Reading a nanobody's interface with a SPOR domain protein

A leucine on one of the target's helices sits at the heart of this site, with an isoleucine beside it and polar residues, including a glutamate, on the preceding turns. Beyond the helix, a polar loop leads into a strand bearing more isoleucines. The target is a SPOR domain-containing protein from Arsenophonus, and the binder is a nanobody of 114 residues. All structures and binding outcomes here are computed predictions, not measurements.

Target sequence: MVSQNNPANPSSMKSASVATERYFVQIGALSDQAKAAAWQQAVSKKLNTPGRIQPFNNIYRVQLGPFQNAKIAEQIQNKILIELNQSSIIINTK

Starting nanobody: DVQLQESGGGLVQAGGSLRLSCAASGSLSSLYEVGWWRQAPGKEREFVARILRSGSILLADSVKGRFTISIDSAENTLALQMNRLKPEDTAVYYCFAFDGVKYWGQGTQVTVSS

Predicted structure:
Amino acid sequence: MVSQNNPANPSSMKSASVATERYFVQIGALSDQAKAAAWQQAVSKKLNTPGRIQPFNNIYRVQLGPFQNAKIAEQIQNKILIELNQSSIIINTK
Amino acid sequence: DVQLQESGGGLVQAGGSLRLSCAASGSLSSLYEVGWWRQAPGKEREFVARILRSGSILLADSVKGRFTISIDSAENTLALQMNRLKPEDTAVYYCFAFDGVKYWGQGTQVTVSS
């Protein structure tokens, strides 16, 4: 039996231990899913940060994250404001 | 619904100072973000300064060291102290609040002559 055990498993350590606190930076919400996705992707690319679309009642919330640290989330929020003239709100999910 | 009203704008020579004030119909300290934006002729409205409900302050790079933002909780007013004014600071200044929804004042003109 060949085992693919990686002694240094940084992905499993990151996934398991750090998923308890999650911060997102929400930059807006749109009713058009394709436009929301395009917006999220453009901002994620410009800032080199991950993002997602969170559906809620026919609205597509455009978010960046997850971030493990509130300070990192605020740093991204500040970047969005300074570089893109865009207010945003930090969301903390457990 | 939050109503915002600016005052304190005017004409000032370069190097001078002005203090803008913004009165709000509701508690400013309960809003997620309060701040100041400005719009020069022919340009997009741009960020100047803000205070988050947490107390965190951010200023645009172009005004750091010259402008100060504060809330007077007793008077329920937002202030922008503007020192060492430059001609490029000429704009309409807007009081701004954000709590998932944006609220704007009517704006006050600041003109800096050289």
């Amino acid at each position: 039996m060949v085992s693919q055990n990686n002694p240094a498993n940084p992905s499993s350590m990151k996934s398991a231990s750090v998923a308890t606190e999650r911060y997102f930076v929400q930059i807006g919400a749109l009713s058009d899913q394709a436009k929301a996705a395009a917006w999220q992707q453009a901002v994620s690319k410009k800032l080199n940060t991950p993002g997602r679309i969170q559906p809620f009642n026919n609205i597509y919330r455009v978010q960046l994250g997850p971030f493990q640290n509130a300070k990192i989330a605020e740093q991204i929020q500040n970047k969005i404001l300074i570089e893109l003239n865009q207010s945003s709100i930090i969301i903390n999910t457990k | 619904d939050v109503q915002l009203q600016e005052s304190g704008g005017g004409l000032v020579q370069a190097g001078g100072s002005l203090r803008l004030s913004c009165a709000a119909s509701g508690s400013l300290s309960s809003l997620y973000e309060v701040g100041w934006w400005r719009q020069a002729p022919g340009k997009e409205r741009e960020f100047v300064a803000r205070i988050l409900r947490s107390g965190s302050i951010l200023l645009a790079d172009s005004v750091k060291g010259r402008f100060t933002i504060s809330i007077d909780s007793a008077e329920n007013t937002l202030a922008l102290q503007m020192n060492r004014l430059k001609p490029e600071d000429t704009a309409v200044y807007y009081c701004f609040a954000f709590d998932g929804v944006k609220y704007w004042g009517q704006g006050t003109q600041v003109t800096v002559s050289s």

Numbering is sequential along each chain and follows no antibody scheme. That central leucine is the target's L81, which the binder meets with framework residues W37 and F47 and with R50 and L58 of CDR2, one of its three variable loops. CDR1 and CDR3 lie against the target's stretch from S87 to I90. Each variant is made from, and compared with, the working design, meaning the best so far.

With R50W, does the binder become less sticky toward the target? Yes, it is predicted to be far less sticky. The binder's R50 hydrogen bonds to the target's N78 and lies against L81, whereas the tryptophan variant cannot be placed on the target with confidence. Arginine combines a flexible, greasy stem with a polar tip, and a rigid double ring probably cannot do both jobs here.

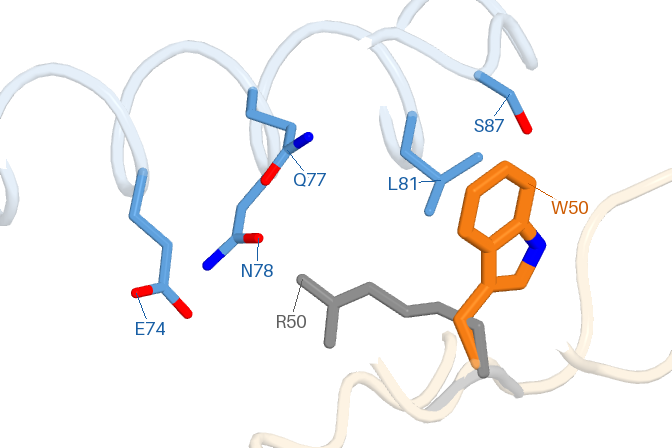
R50W laid onto the earlier design's pose near the target's N78 and L81, with the old side chain gray, the new one orange and target residues blue. Throughout, dashed lines are the polar contacts of just the one model drawn; the text goes by what most predictions agree on, which may be fewer bonds.

Suppose someone swaps in S56N. Is that an upgrade for binding? No, the prediction is more of a wash. Serine at this CDR2 position hydrogen bonds to the target's E74, while asparagine keeps no consistent contact. That bond therefore seems dispensable, at least when the replacement is modest in size and polar. The working design retains serine.

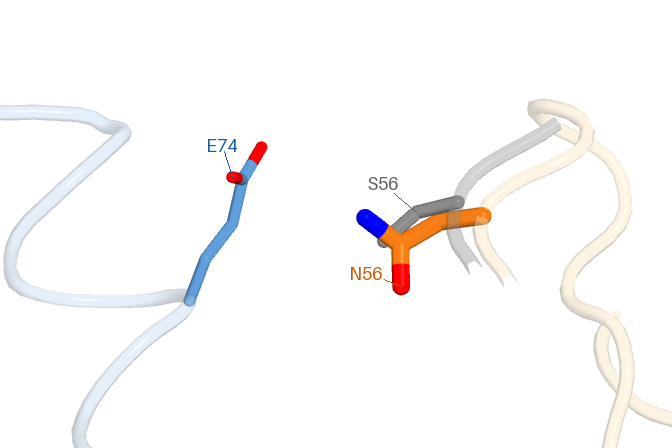
S56N beside the target's E74.

Does Y32W sacrifice binding strength? Yes, a great deal of predicted strength is lost. In CDR1, Y32 hydrogen bonds to the target's Q77 and to the backbone of I90, and rests on I89. With tryptophan, no reliable binding arrangement emerges. The larger ring lacks tyrosine's hydroxyl and may fit poorly between helix and strand.

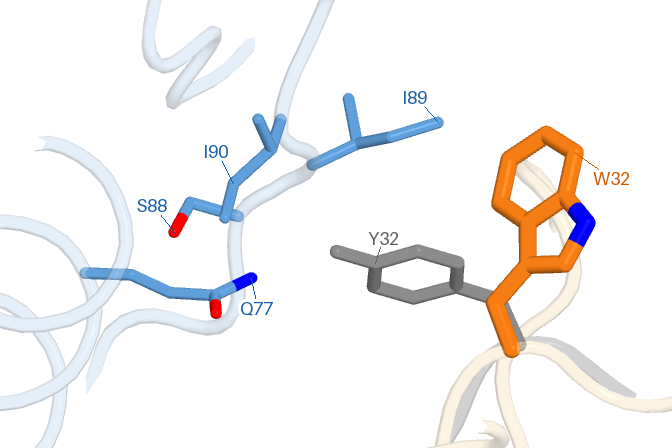
Y32W near the target's Q77, I89 and I90.

Do Y32Q, E33T, L59N and F98S together reduce how well the binder holds on? No, the modelled hold becomes firmer, and this variant becomes the working design. Q32 gives up the bond to the target's Q77 but keeps the one to the I90 backbone, and packs against both I89 and I90. Its CDR1 neighbor T33 loses glutamate's hydrogen bond to S87 and only brushes S88. In CDR2, N59 grazes I82 just as leucine did. In CDR3, S98 trades phenylalanine's packing on S87 and S88 for a light touch on I89.

Unedited binder residues gain contacts too: W37 reaches the target's Q86, R45 forms a backbone hydrogen bond with N85, and R50 adds a salt bridge to E74. Smaller side chains may let the nanobody settle more snugly, but no single edit can take the credit.

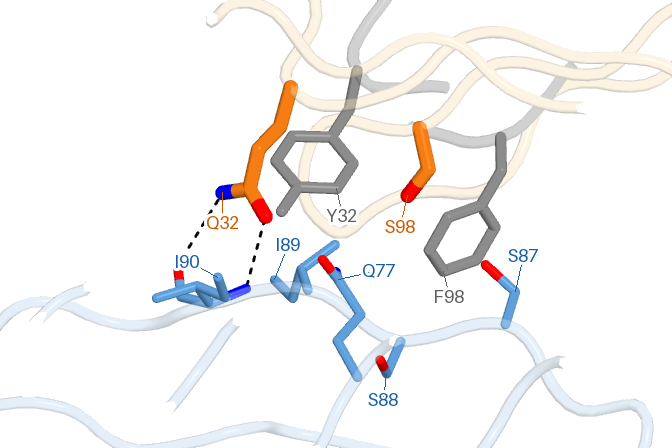
Y32Q and F98S with the target's Q77 and S87 through I90.

Is the binder less sticky with S56F? Yes, much less, according to the prediction. Serine's hydrogen bond to the target's E74 gives way to a complex with no trustworthy pose. Since asparagine loses that bond harmlessly, the likelier trouble is a bulky, nonpolar ring next to a charged side chain.

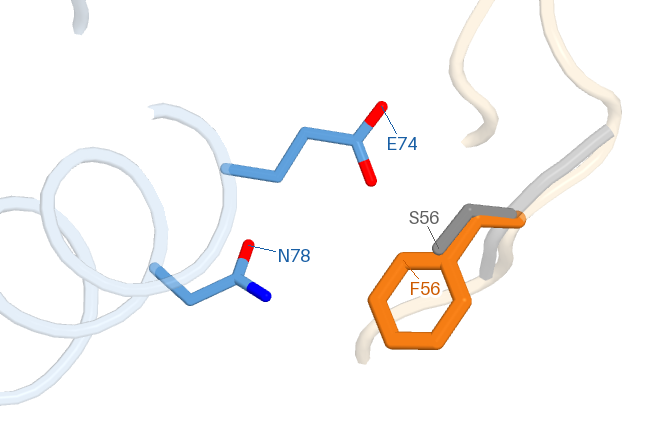
S56F near the target's E74 and N78.

Would G100F be an upgrade? No, it is a predicted downgrade. Glycine in CDR3 scarcely reaches the target's I89, and phenylalanine packs against it. That looks like a good hydrophobic match, so the contacts do not explain the loss. Glycine stays.

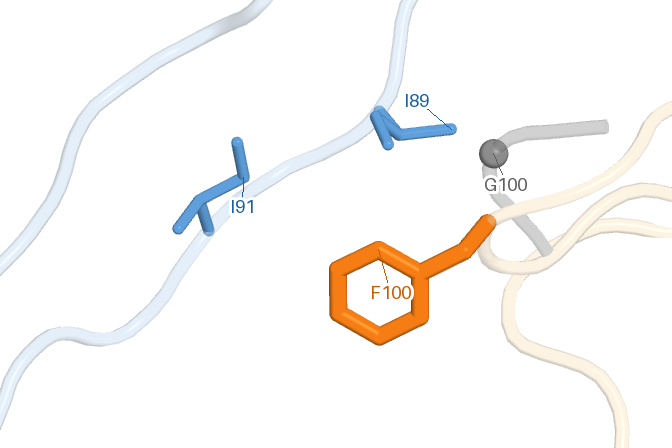
G100F beside the target's I89 and I91.

Does combining S54F, S56Y, L58F and N59P in CDR2 cost binding strength? Yes, computed strength falls sharply. Beforehand, the binder's S54 has no lasting contact, S56 bonds to the target's E74, L58 nestles against N78, L81 and I82, and N59 skims I82. Afterward, the pose is uncertain. Three new rings and a backbone-restricting proline may overcrowd or reshape this segment. Tyrosine at 56 recalls the unfavorable phenylalanine, though the blame cannot be apportioned.

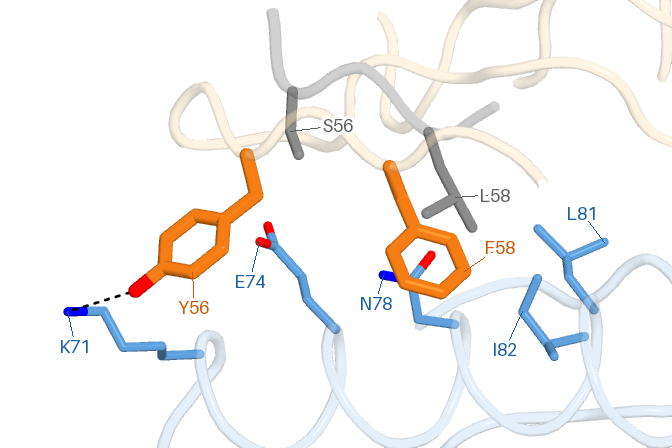
L58F and S56Y near the target's E74, N78, L81 and I82.

Do T33V, S56T, D99S and G100P loosen the binder's hold? Yes, the expected hold is greatly reduced. The binder's T33 lightly touches the target's S88, S56 bonds to E74, and D99 and G100 sit at the fringe of I89. The variant has no convincing placement in which to compare these contacts. Proline in place of flexible glycine could distort CDR3, but any of the four edits may contribute.

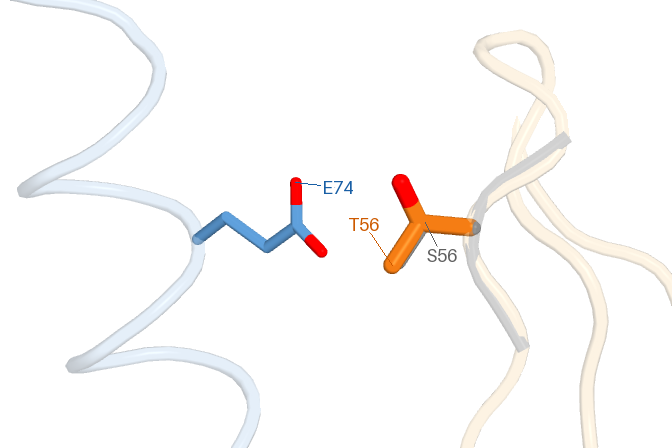
S56T beside the target's E74, with the variant laid onto the earlier design's pose.

With R53K, does the binder lose stickiness? No, it is predicted to be about equally sticky. Neither arginine nor lysine at this CDR2 position maintains contact with the target, and both are positively charged, so the interface probably has little to notice. The working design keeps arginine.

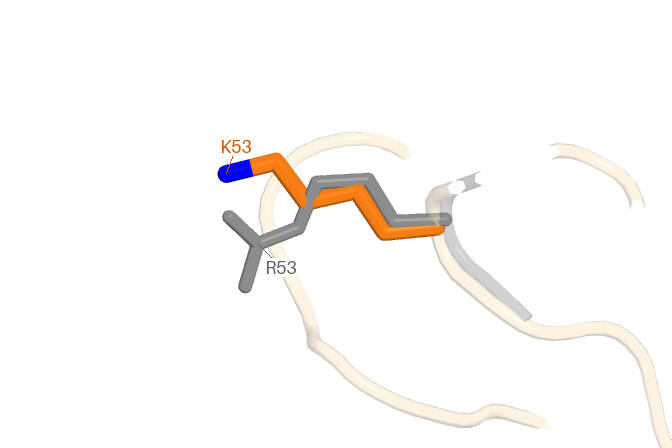
R53K, with no target residue close enough to be drawn.

Suppose R50G, S56K, L58M and S98N go in together. Is that an upgrade? No, the model gives a steep downgrade. The binder's R50 engages the target's E74, N78 and L81, S56 bonds to E74, L58 covers N78, L81 and I82, and S98 grazes I89. With the edits, no dependable pose is found. Glycine removes the whole side chain behind R50's contacts, making it a natural suspect, although this variant does not isolate it.

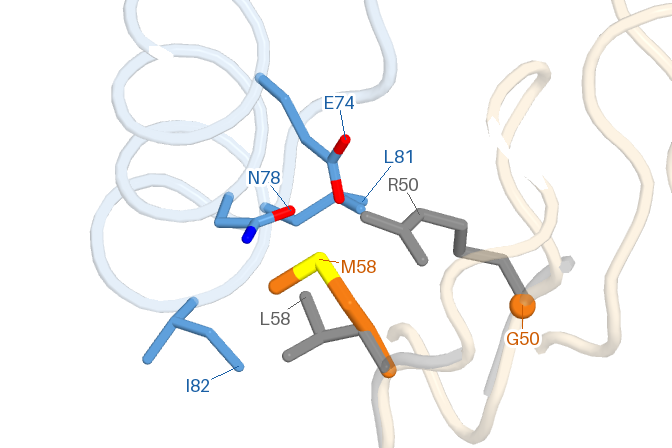
L58M and R50G near the target's E74, N78, L81 and I82, with the variant laid onto the earlier design's pose.

Is strength sacrificed by S54V, S56Y, L58I and F96M? Yes, predicted strength drops a long way. The binder's S54 has no regular partner, but the other edits disturb S56 at the target's E74, L58 on the helix, and CDR3's F96 against S87. How the replacements sit is unclear, because the complex is not confidently modelled. A ring at 56 again accompanies a loss, this time with three other possible causes.

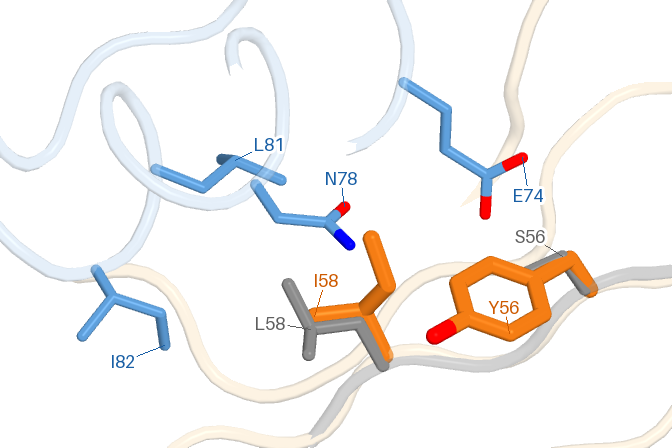
L58I and S56Y near the target's E74, N78, L81 and I82, with the variant laid onto the earlier design's pose.

Does L52Y weaken the binder's hold? Yes, the computed hold is far weaker. Leucine at this CDR2 position leans on the target's E74, while tyrosine leaves the binder without a well-defined pose. Its hydroxyl could in principle bond to glutamate, but the longer, stiffer side chain may simply lack room.

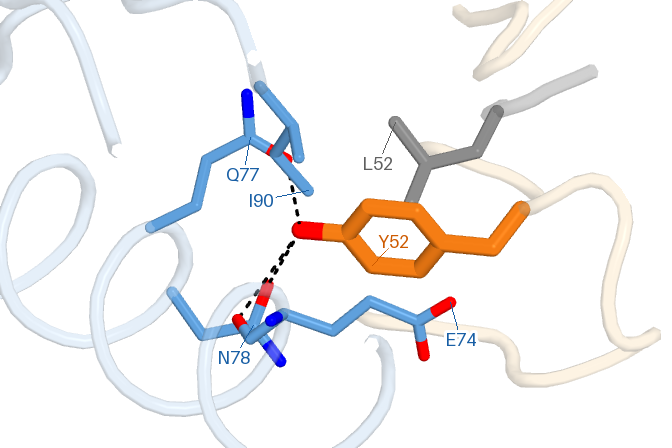
L52Y near the target's E74, Q77 and N78.

Does L58I on its own make the binder less sticky? Yes, far less sticky in the prediction. The binder's L58 fits against the target's N78, L81 and I82, and with isoleucine the placement becomes unreliable. The two side chains have the same atoms, but isoleucine branches closer to the backbone. This suggests that the patch demands a particular shape as well as greasiness. The edit could also be enough to account for the loss in the earlier combination containing it.

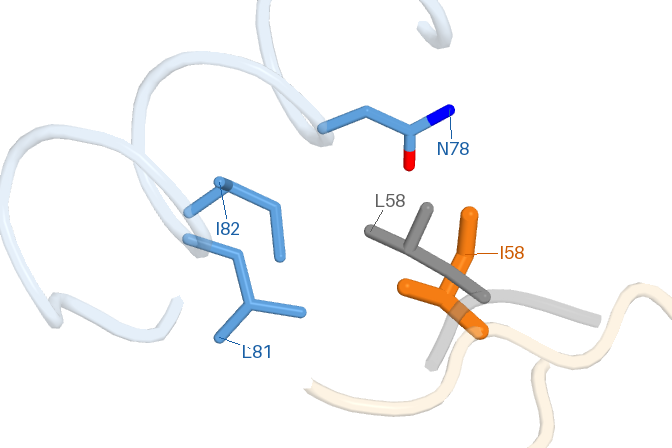
L58I against the target's N78, L81 and I82.

Would swapping in G100W be an upgrade? No, it is expected to be roughly a wash. Where glycine hardly meets the target's I89, tryptophan spreads across Q26, R61, I89 and I91. The added packing might offset some cost of losing glycine, which phenylalanine's more limited reach does not. A wider footprint brings no clear predicted gain, and glycine remains.

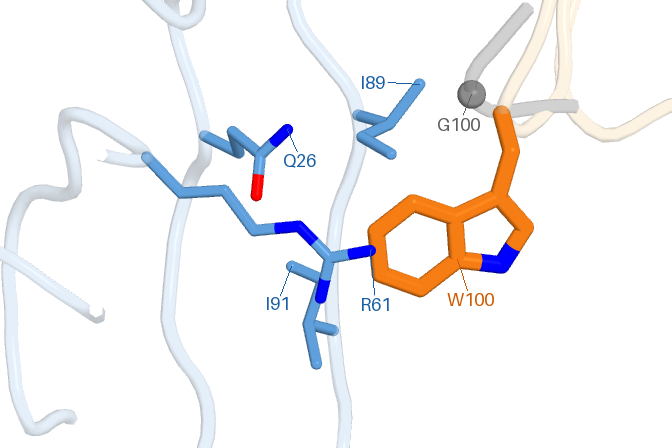
G100W among the target's Q26, R61, I89 and I91.

Does S98H sacrifice binding strength? No, predicted strength improves, and the edit joins the working design. Serine only brushes the target's I89, whereas histidine packs against both S88 and I89. A compact ring with polar nitrogens plausibly suits a spot where a serine adjoins a hydrophobic residue. As the only edit here, histidine can be credited with the gain.

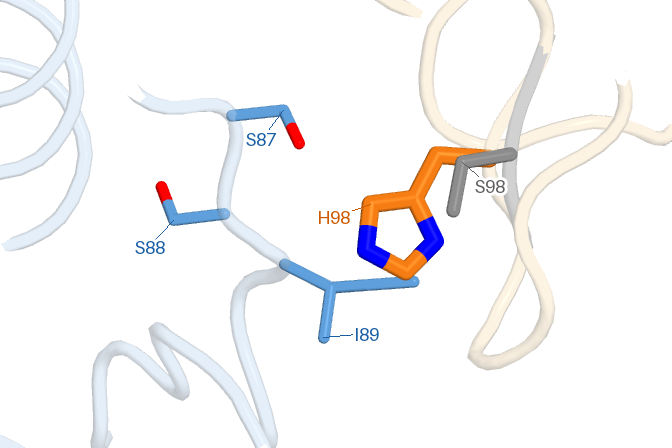
S98H beside the target's S87, S88 and I89.

Does D99K reduce the binder's hold? Yes, the modelled hold is much reduced. Aspartate in CDR3 makes only glancing contact with the target's I89, yet the lysine variant has no credible pose. So faint a contact does not explain the result. Reversing the charge might disturb the loop's own shape or its electrostatic match to the target.

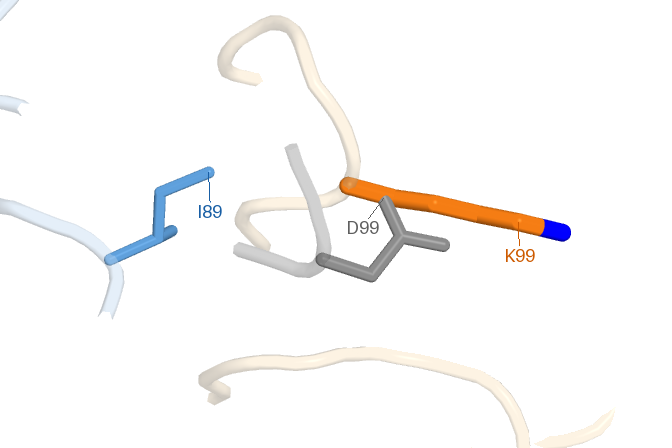
D99K near the target's I89.

The best design overall carries Y32Q, E33T, L59N and F98H, the last reached by way of serine. It is predicted to bind far better than the starting nanobody, with a confidently modelled interface.

Final nanobody: DVQLQESGGGLVQAGGSLRLSCAASGSLSSLQTVGWWRQAPGKEREFVARILRSGSILNADSVKGRFTISIDSAENTLALQMNRLKPEDTAVYYCFAHDGVKYWGQGTQVTVSS

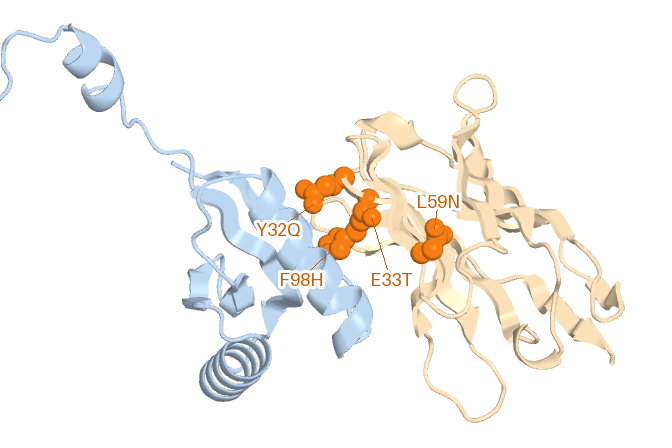
The whole final complex, with the target pale blue, the binder pale orange and side chains that differ from the start as orange spheres.

On the target's helix, the predictions favor closely fitted packing over L81 and I82, supplied by the binder's W37, F47 and especially leucine at 58. They favor arginine at 50, which reaches E74, N78 and L81 at once, leucine at 52, and a small polar residue such as serine or asparagine at 56. Along the target's loop, the binder's E44 and the backbones of R45 and F47 hydrogen bond to N85, while F96 and K102 meet S87, although none of these is tested alone. Toward the strand, the predictions favor histidine at 98 against S88 and I89, and glutamine at 32, in the company of its fellow edits, bonding to the I90 backbone.

The predictions argue against tryptophan at the binder's 32 or 50, tyrosine at 52, phenylalanine at 56 or 100, isoleucine at 58 and lysine at 99. Across this site, they favor side chains matched in shape and polarity over added bulk.